Scientist: The target is a DUF2442 domain-containing protein from the Terrabacteria group: MLQPKIKKVVPLKDYKLLLSYETGENKVFAVKPYIAGNWYGELRDISYFKTVHLIPDGTGIAWTNGQDIAPHELYEQSSPL

The starting nanobody is: QVQLVESGGGLVQAGGSLRLSCGASGTSSIFRLMGWYRQASGKQRELVASINIYGVELYADSVKGRFTISRDNAKNTVYLQMNSLKPEDTAVYYCKAILRRGGDAIDYWGQGTQVTVSS

Modelled complex:
């Protein structure tokens, strides 16, 4: 099950991400449920949360220390804008 | 046992260059993050540069434009090219690496290598 590629990711308030897909879809993803433990808990720092970036080939997103979220979770669990 | 071993430190005149290396042993896994921290005498350890598994680099403002981080996943090695060195860069430089294990992340640290920049 291939998801469309992401062309842009923008951090929003309340630990949300705006995901713009190559299909023209714009979706909002809530990261807050993932923010737990020693690895994903770093995302609680808002300055760090804002380091989110596209993986180079557009298949997903990651943060500076290497946290990522599965591409299918990003697409399936996000809400239309 | 995962071990990180730094090399390449030493004494250099201001304006000079050094290349630090940090080799990892004891795992064939790819680290989620590799990087360099430094601690000057009497100061807190601070991030210098990091590079994540996707190749995205982060630099402290004080070293941007002068230092370059890179990694070689086949050799499990991270490098720091330090150019235009200043006396303020004098510190013990520590290698850090992060490995995912069993749903958690484990930080590994090297023993440190001294970099001394003379005026």
């Amino acid at each position: 099950m291939l998801q469309p590629k992401i062309k842009k990711v923008v951090p929003l308030k309340d630990y949300k991400l705006l995901l713009s897909y190559e299909t023209g879809e714009n979706k909002v993803f809530a990261v807050k449920p993932y923010i737990a433990g020693n690895w994903y808990g770093e995302l609680r720092d808002i300055s760090y949360f804002k380091t989110v970036h596209l993986i180079p080939d557009g298949t997903g997103i990651a943060w500076t220390n290497g946290q990522d979220i599965a591409p299918h979770e990003l697409y399936e669990q996000s809400s239309p804008l | 046992q995962v071990q990180l071993v730094e090399s390449g430190g030493g004494l250099v005149q201001a304006g000079g260059s050094l290349r630090l290396s940090c080799g990892a042993s004891g795992t064939s896994s790819i680290f989620r993050l590799m990087g360099w921290y430094r601690q000057a005498s009497g100061k807190q350890r601070e991030l210098v540069a990091s590079i994540n598994i996707y190749g995205v680099e982060l630099y402290a403002d004080s070293v941007k434009g002068r230092f370059t981080i890179s990694r070689d996943n086949a050799k499990n090695t991270v490098y720091l090219q330090m150019n235009s060195l200043k006396p303020e860069d004098t510190a013990v430089y520590y290698c850090k690496a992060i490995l995912r294990r069993g749903g958690d992340a484990i930080d590994y640290w090297g023993q440190g290598t001294q970099v001394t920049v003379s005026s």

Colleague: All structures and binding outcomes here come from computational prediction, not measurement.

Scientist: Numbering sequentially along each chain, what do the binder edits R32L, L33F and I98S do?

Colleague: Computed binding goes down sharply. In CDR1, Arg32 normally rests on the target's Trp39, hydrogen-bonds to its Gly66 backbone and forms a salt bridge with its Asp68. Leu33 touches target Asn65, and Ile98 in CDR3 meets Trp39. Leucine cannot replace the charge, but this candidate has no reliable pose to show which edit matters.

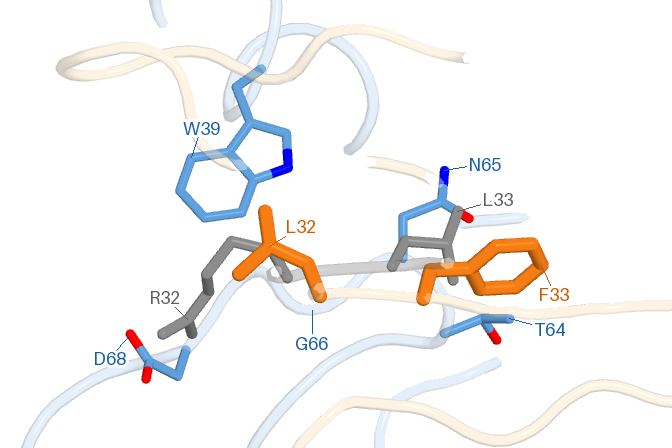
R32L and L33F near target Trp39, Asn65 and Asp68, with old side chains gray, new ones orange and target residues blue. Dashes in these pictures mark polar contacts in a single prediction; the description keeps to bonds found in a majority of the models.

Scientist: What about L33H, I98R and D104Y?

Colleague: Predicted affinity is lower, so the start remains the working design. Binder Asp104 only grazes target Asn38, while the other edits put polar groups where hydrophobic ones meet target Asn65 and Trp39. That may disturb packing, though the new pose is uncertain.

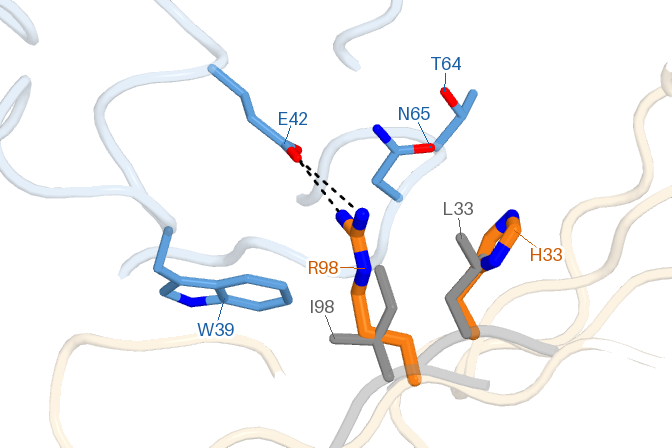
I98R and L33H near target Trp39 and Asn65.

Scientist: And L58I with A105G?

Colleague: Computed binding goes up, and this becomes the working design. Ile58 in CDR2 lies against target Thr64, as leucine does. Gly105 in CDR3 gives up alanine's contact with target Trp39 but keeps the backbone hydrogen bond to target Asn38. Glycine may let the loop settle more easily, though neither edit is tested alone.

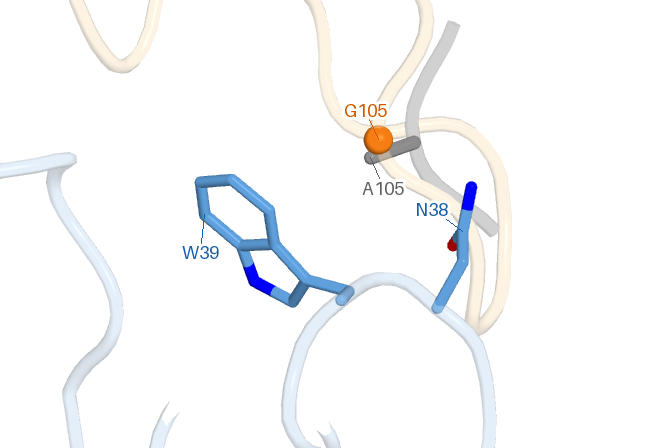
A105G beside target Asn38 and Trp39.

Scientist: How do N52S and Y54S fare in CDR2?

Colleague: Predicted affinity is far lower. Binder Asn52 hydrogen-bonds to the target's His53 and the backbone of its Trp63 and Thr64. Binder Tyr54 covers target Ile55 and Ala62 and hydrogen-bonds to Asp68. Serines are probably too short for these jobs, and no dependable pose emerges.

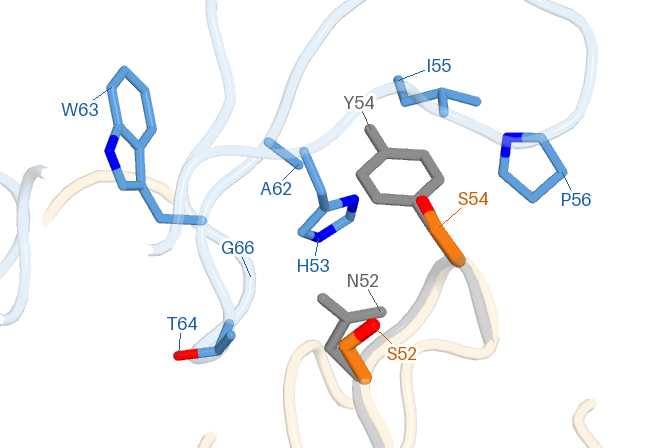
Y54S and N52S overlaid on the earlier pose, near target His53, Ile55 and Thr64.

Scientist: What happens with S29F and R32K in CDR1?

Colleague: Computed binding goes down. Binder position 29 makes no lasting contact either way. Lys32 keeps target Trp39 and the Asp68 salt bridge but loses the packing and hydrogen bond at Gly66, perhaps because lysine lacks arginine's broad, branched tip.

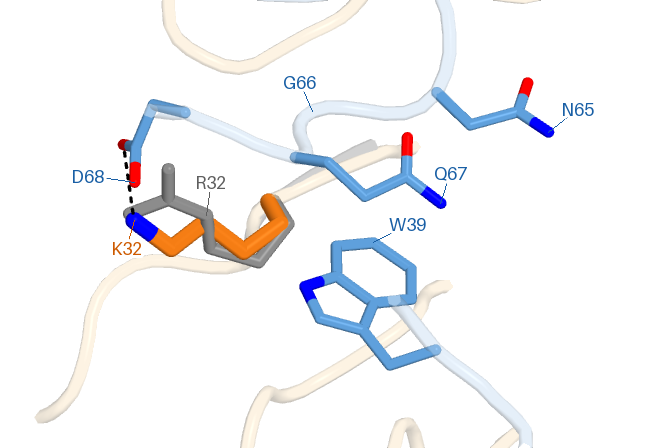
R32K near target Trp39, Gly66 and Asp68.

Scientist: Suppose R32K comes with G103Y instead?

Colleague: Predicted affinity is about unchanged, and neither edit is kept. In CDR3, Gly103 hardly reaches the target, whereas Tyr103 lies against its Tyr34, Ala36 and Tyr40 and pairs backbones with its Trp39 and Tyr40. Binder Asp104 also gains a hydrogen bond to target Asn38. However, Lys32 loses target Gly66 and Asn52 loses its bond to target His53, so gains and losses may cancel.

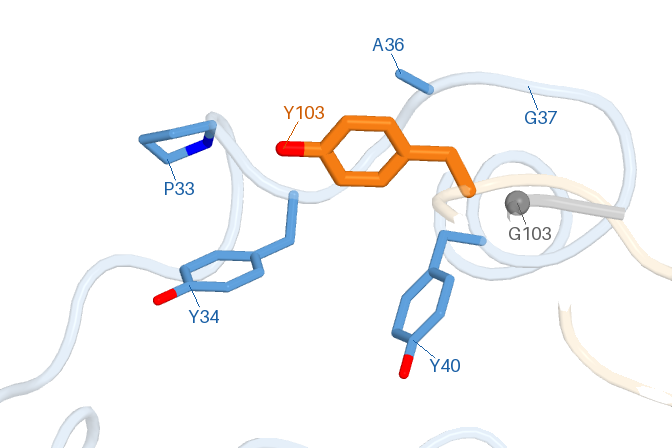
G103Y near target Tyr34, Ala36 and Tyr40.

Scientist: And R32K with I58L?

Colleague: Computed binding drops steeply. Lys32 again loses target Gly66, yet Leu58 still touches target Thr64, and binder Arg100 gains a salt bridge to target Asp68. These contacts do not explain so large a fall.

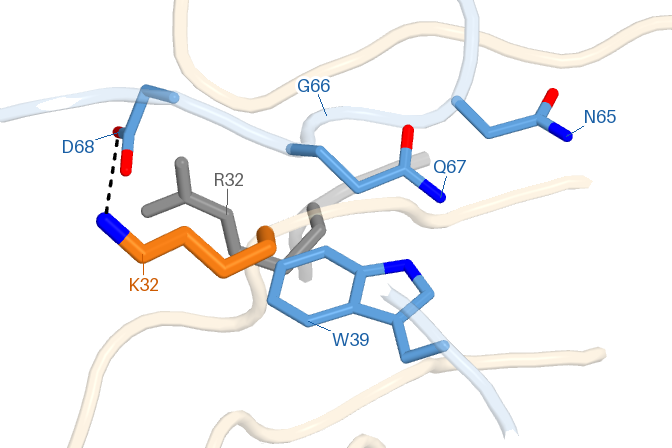
R32K beside target Trp39, Gly66 and Asp68.

Scientist: What comes of R32Y and R100V?

Colleague: Predicted affinity is much lower. In the working design both arginines lean on target Trp39, with Arg32 pairing with target Asp68 and Arg100 in CDR3 hydrogen-bonding to target Tyr40. The candidate cannot be placed reliably, but removing both positive charges near an aspartate is a plausible cost.

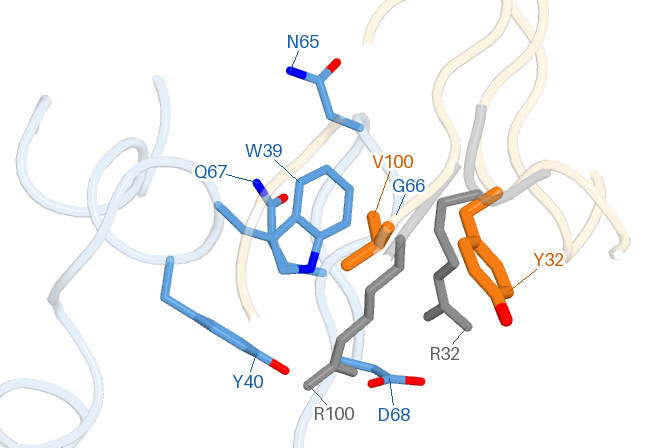
R32Y and R100V overlaid on the earlier pose, near target Trp39, Tyr40 and Asp68.

Scientist: How about N52S and Y54S together with R100K?

Colleague: Computed binding falls a long way, and the pose is unresolved. The serines probably again give up the hold on target His53, Ile55 and Thr64. They fare badly without R100K too, so this says little about lysine.

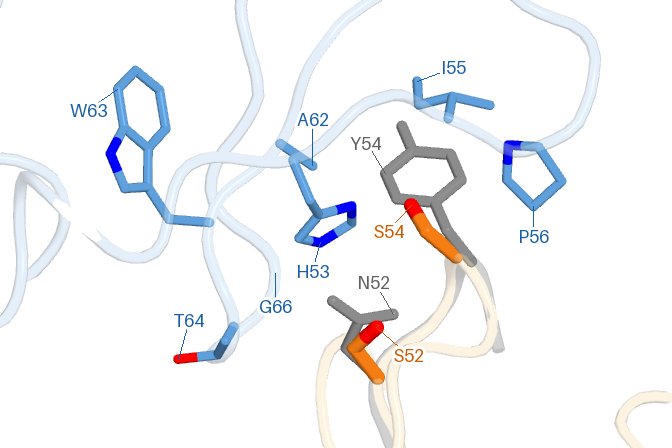
Y54S and N52S superimposed on the earlier pose, by target His53, Ile55 and Thr64.

Scientist: What do R32S, N52I and I58L give?

Colleague: A far lower predicted affinity, with no trustworthy pose. Ser32 cannot form a salt bridge to target Asp68, and the Ile52 side chain cannot hydrogen-bond to target His53 or the nearby backbone. Either loss could matter, and the share of I58L is unknown.

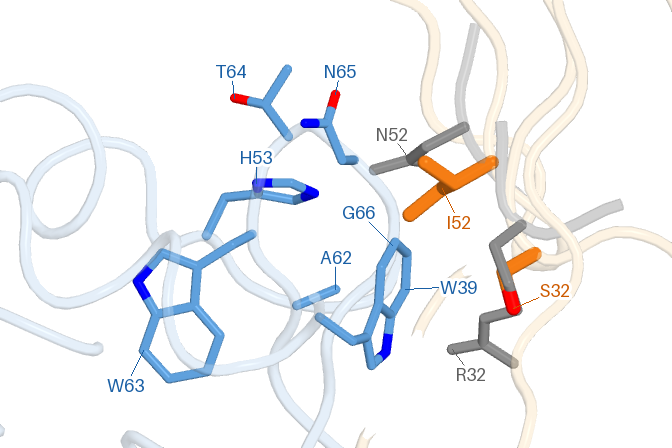
N52I and R32S near target Trp39, His53 and Thr64.

Scientist: And I98L with G105V?

Colleague: Computed binding goes down heavily. Leu98 still meets target Trp39, and Val105 now does too, but the backbone bond to target Asn38 disappears, as does the packing of binder Arg32 against target Gly66. A branched side chain may force the loop out of a shape that glycine allows.

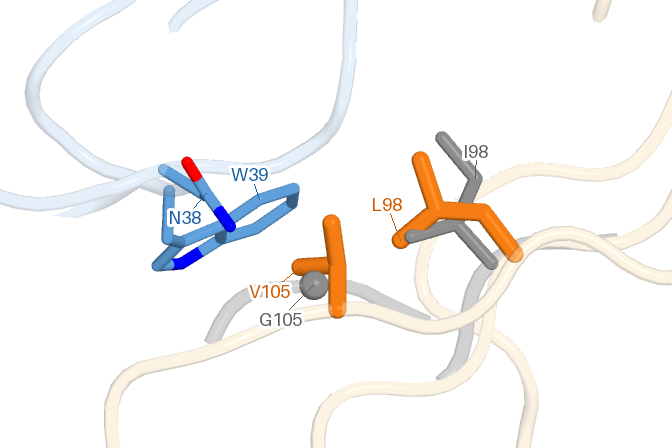
G105V and I98L beside target Asn38 and Trp39.

Scientist: What about Y54I and G105N?

Colleague: Predicted affinity is much lower. Isoleucine lacks the ring that spreads over target Ile55 and Ala62 and the hydroxyl that reaches Asp68, while Asn105 may crowd the loop at target Asn38. Without a clear pose, both remain inferences.

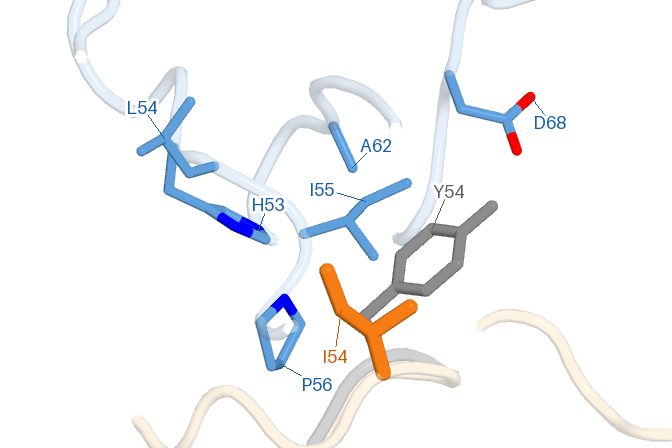
Y54I overlaid on the earlier pose, near target Ile55, Ala62 and Asp68.

Scientist: How does the candidate with S28D, I98T and G103Y do?

Colleague: Its predicted affinity is higher, and all three edits enter the working design. Tyr103 again lies against target Tyr34, Ala36 and Tyr40, with backbone bonds to Trp39 and Tyr40. Binder Arg100 gains a salt bridge to target Asp68, and Asp104 bonds to the target's Asn38 backbone. Asp28 has no stable contact, and Thr98 only brushes Trp39. The wider CDR3 contact is a likely reason, though no edit is isolated.

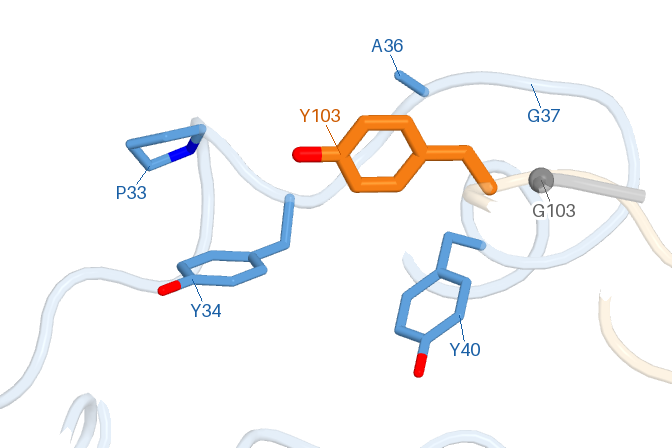
G103Y beside target Tyr34, Ala36 and Tyr40.

Scientist: What do R32K and I58L do on this background?

Colleague: Computed binding goes up, and both are carried forward. Lys32 loses the hydrogen bond to target Gly66 but now rests against it, keeping Trp39 and Asp68. Binder position 58 has no persistent contact before or after. The same pair lowers predicted affinity sharply on the previous working design, so its effect depends on the surrounding sequence, in a way the contacts do not clearly explain.

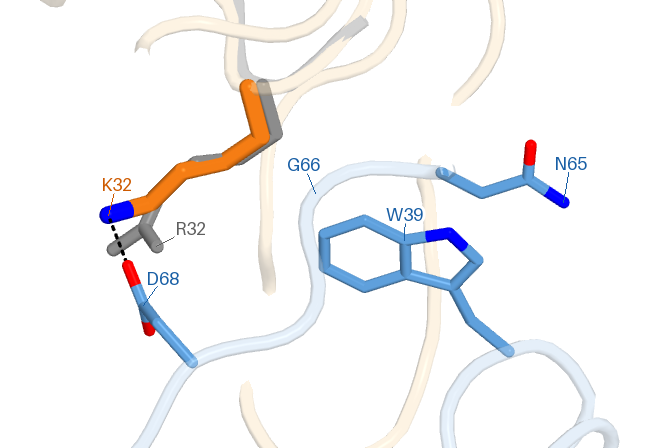
R32K with target Trp39, Gly66 and Asp68.

Scientist: And K32L, Y54I and Y103M?

Colleague: Predicted affinity is far lower, and the placement is uncertain. The binder loses a charge facing target Asp68, the ring over target Ile55 and Pro56, and the ring against target Tyr34 and Tyr40. Hydrophobic bulk alone seems a poor substitute for this combination.

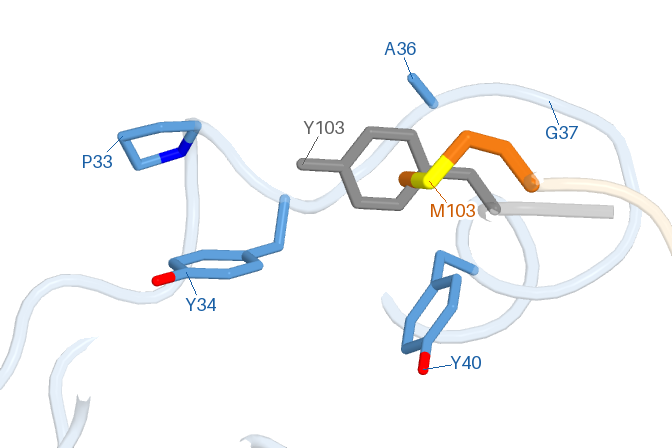
Y103M near target Tyr34, Ala36 and Tyr40.

Scientist: What follows from L33R, Y54F and D104N?

Colleague: Computed binding goes down sharply. Phe54 lacks the hydroxyl for target Asp68, Arg33 brings a charge to the packing site at target Asn65, and Asn104 removes one beside target Asn38. No convincing pose emerges, and the hydroxyl cannot be singled out.

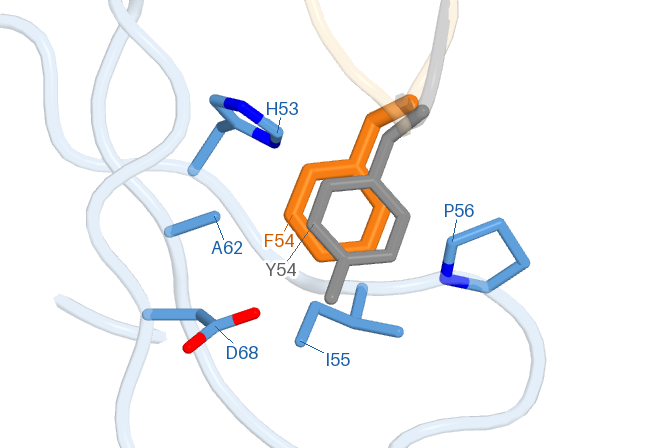
Y54F overlaid on the earlier pose, near target Ile55, Pro56 and Asp68.

Scientist: How about Y103D with G105W?

Colleague: Predicted affinity ends up much lower. Asp103 makes backbone bonds to target Asn38 and Trp39 but loses the packing against Tyr34, Ala36 and Tyr40. Trp105 presses on Asn38 and Trp39 without glycine's backbone bond, and binder Arg100 loses its salt bridge. Bulk at 105 apparently cannot make up for the ring at 103.

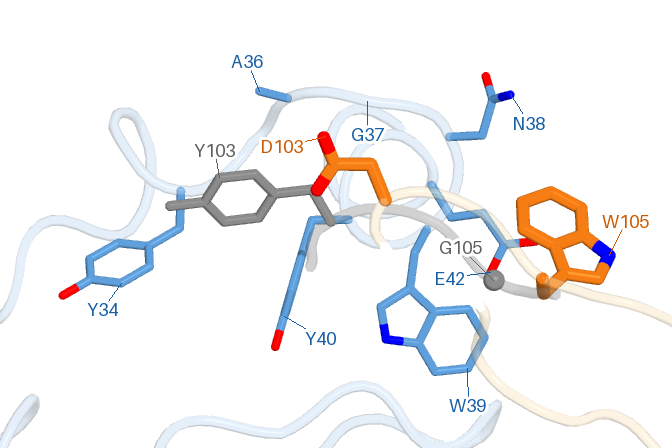
Y103D and G105W near target Tyr34, Asn38, Trp39 and Tyr40.

Scientist: And R100F with Y103F?

Colleague: Computed binding falls steeply. Phe103 keeps tyrosine's contacts, and Phe100 still touches target Trp39 and Tyr40, but the hydrogen bond to Tyr40 and salt bridge to Asp68 are gone. That points to arginine's polar tip, without ruling out a role for the hydroxyl at 103.

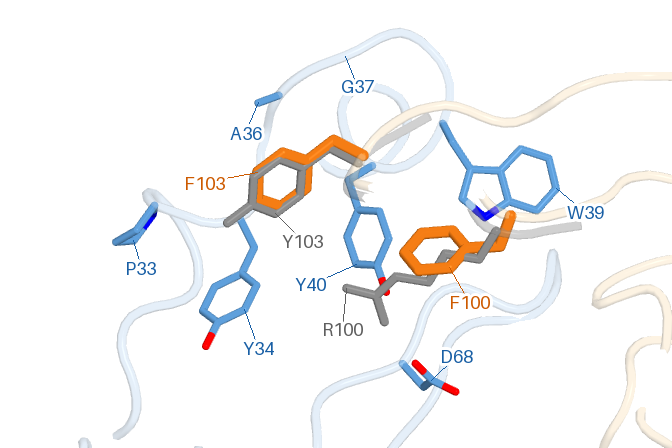
Y103F and R100F near target Tyr34, Trp39, Tyr40 and Asp68.

Scientist: What about L33N, T98N and R100K?

Colleague: Predicted affinity is far lower. The asparagines may fit less well against target Asn65 and Trp39, and lysine, though still positive, may not span target Tyr40 and Asp68 as arginine does. The pose is too uncertain to tell.

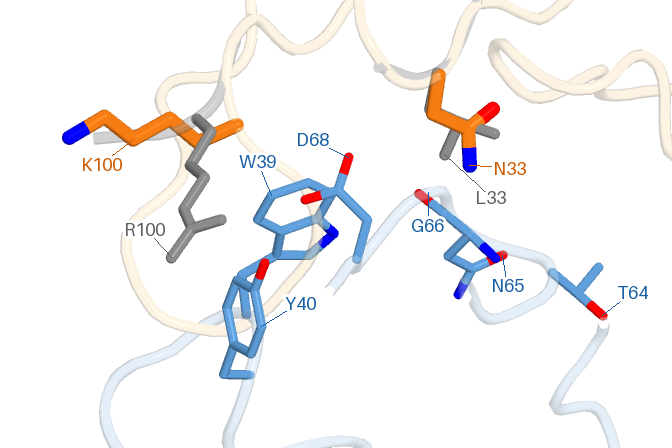
R100K and L33N overlaid on the earlier pose, near target Tyr40, Asn65 and Asp68.

Scientist: Which design is best overall?

Colleague: The working design carrying S28D, R32K, I98T, G103Y and A105G, with position 58 back to leucine. Its predicted affinity is far higher than the start's, and its interface is modelled with confidence.

Its sequence is: QVQLVESGGGLVQAGGSLRLSCGASGTDSIFKLMGWYRQASGKQRELVASINIYGVELYADSVKGRFTISRDNAKNTVYLQMNSLKPEDTAVYYCKATLRRGYDGIDYWGQGTQVTVSS

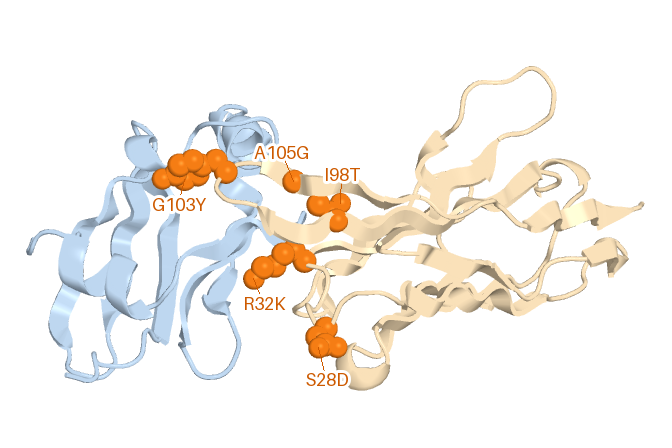
The whole final complex, with the target pale blue, the binder pale orange and side chains that differ from the start as orange spheres.

Scientist: So what does this target want from a binder?

Colleague: The predictions favor long, positive side chains at binder positions 32 and 100, lying against target Trp39 and pairing with Asp68. That means arginine at 100, and lysine or arginine at 32 depending on context. In CDR2 they favor Asn52 for hydrogen bonds to target His53 and the nearby backbone, and Tyr54 for covering target Ile55, Pro56 and Ala62 while bonding to Asp68. Binder Leu33, Val56 and Thr98 add packing against target Asn65, His53 and Trp39, respectively.

In CDR3 they favor Tyr103 against target Tyr34, Ala36 and Tyr40, followed by Asp104 and a tiny Gly105 that hydrogen-bond to target Asn38. They disfavor larger residues at 105, uncharged ones at 32 or 100, and replacements for Asn52 or Tyr54. Because every candidate combines edits, these preferences are inferred from combinations, and an edit's effect can reverse when the rest of the binder changes.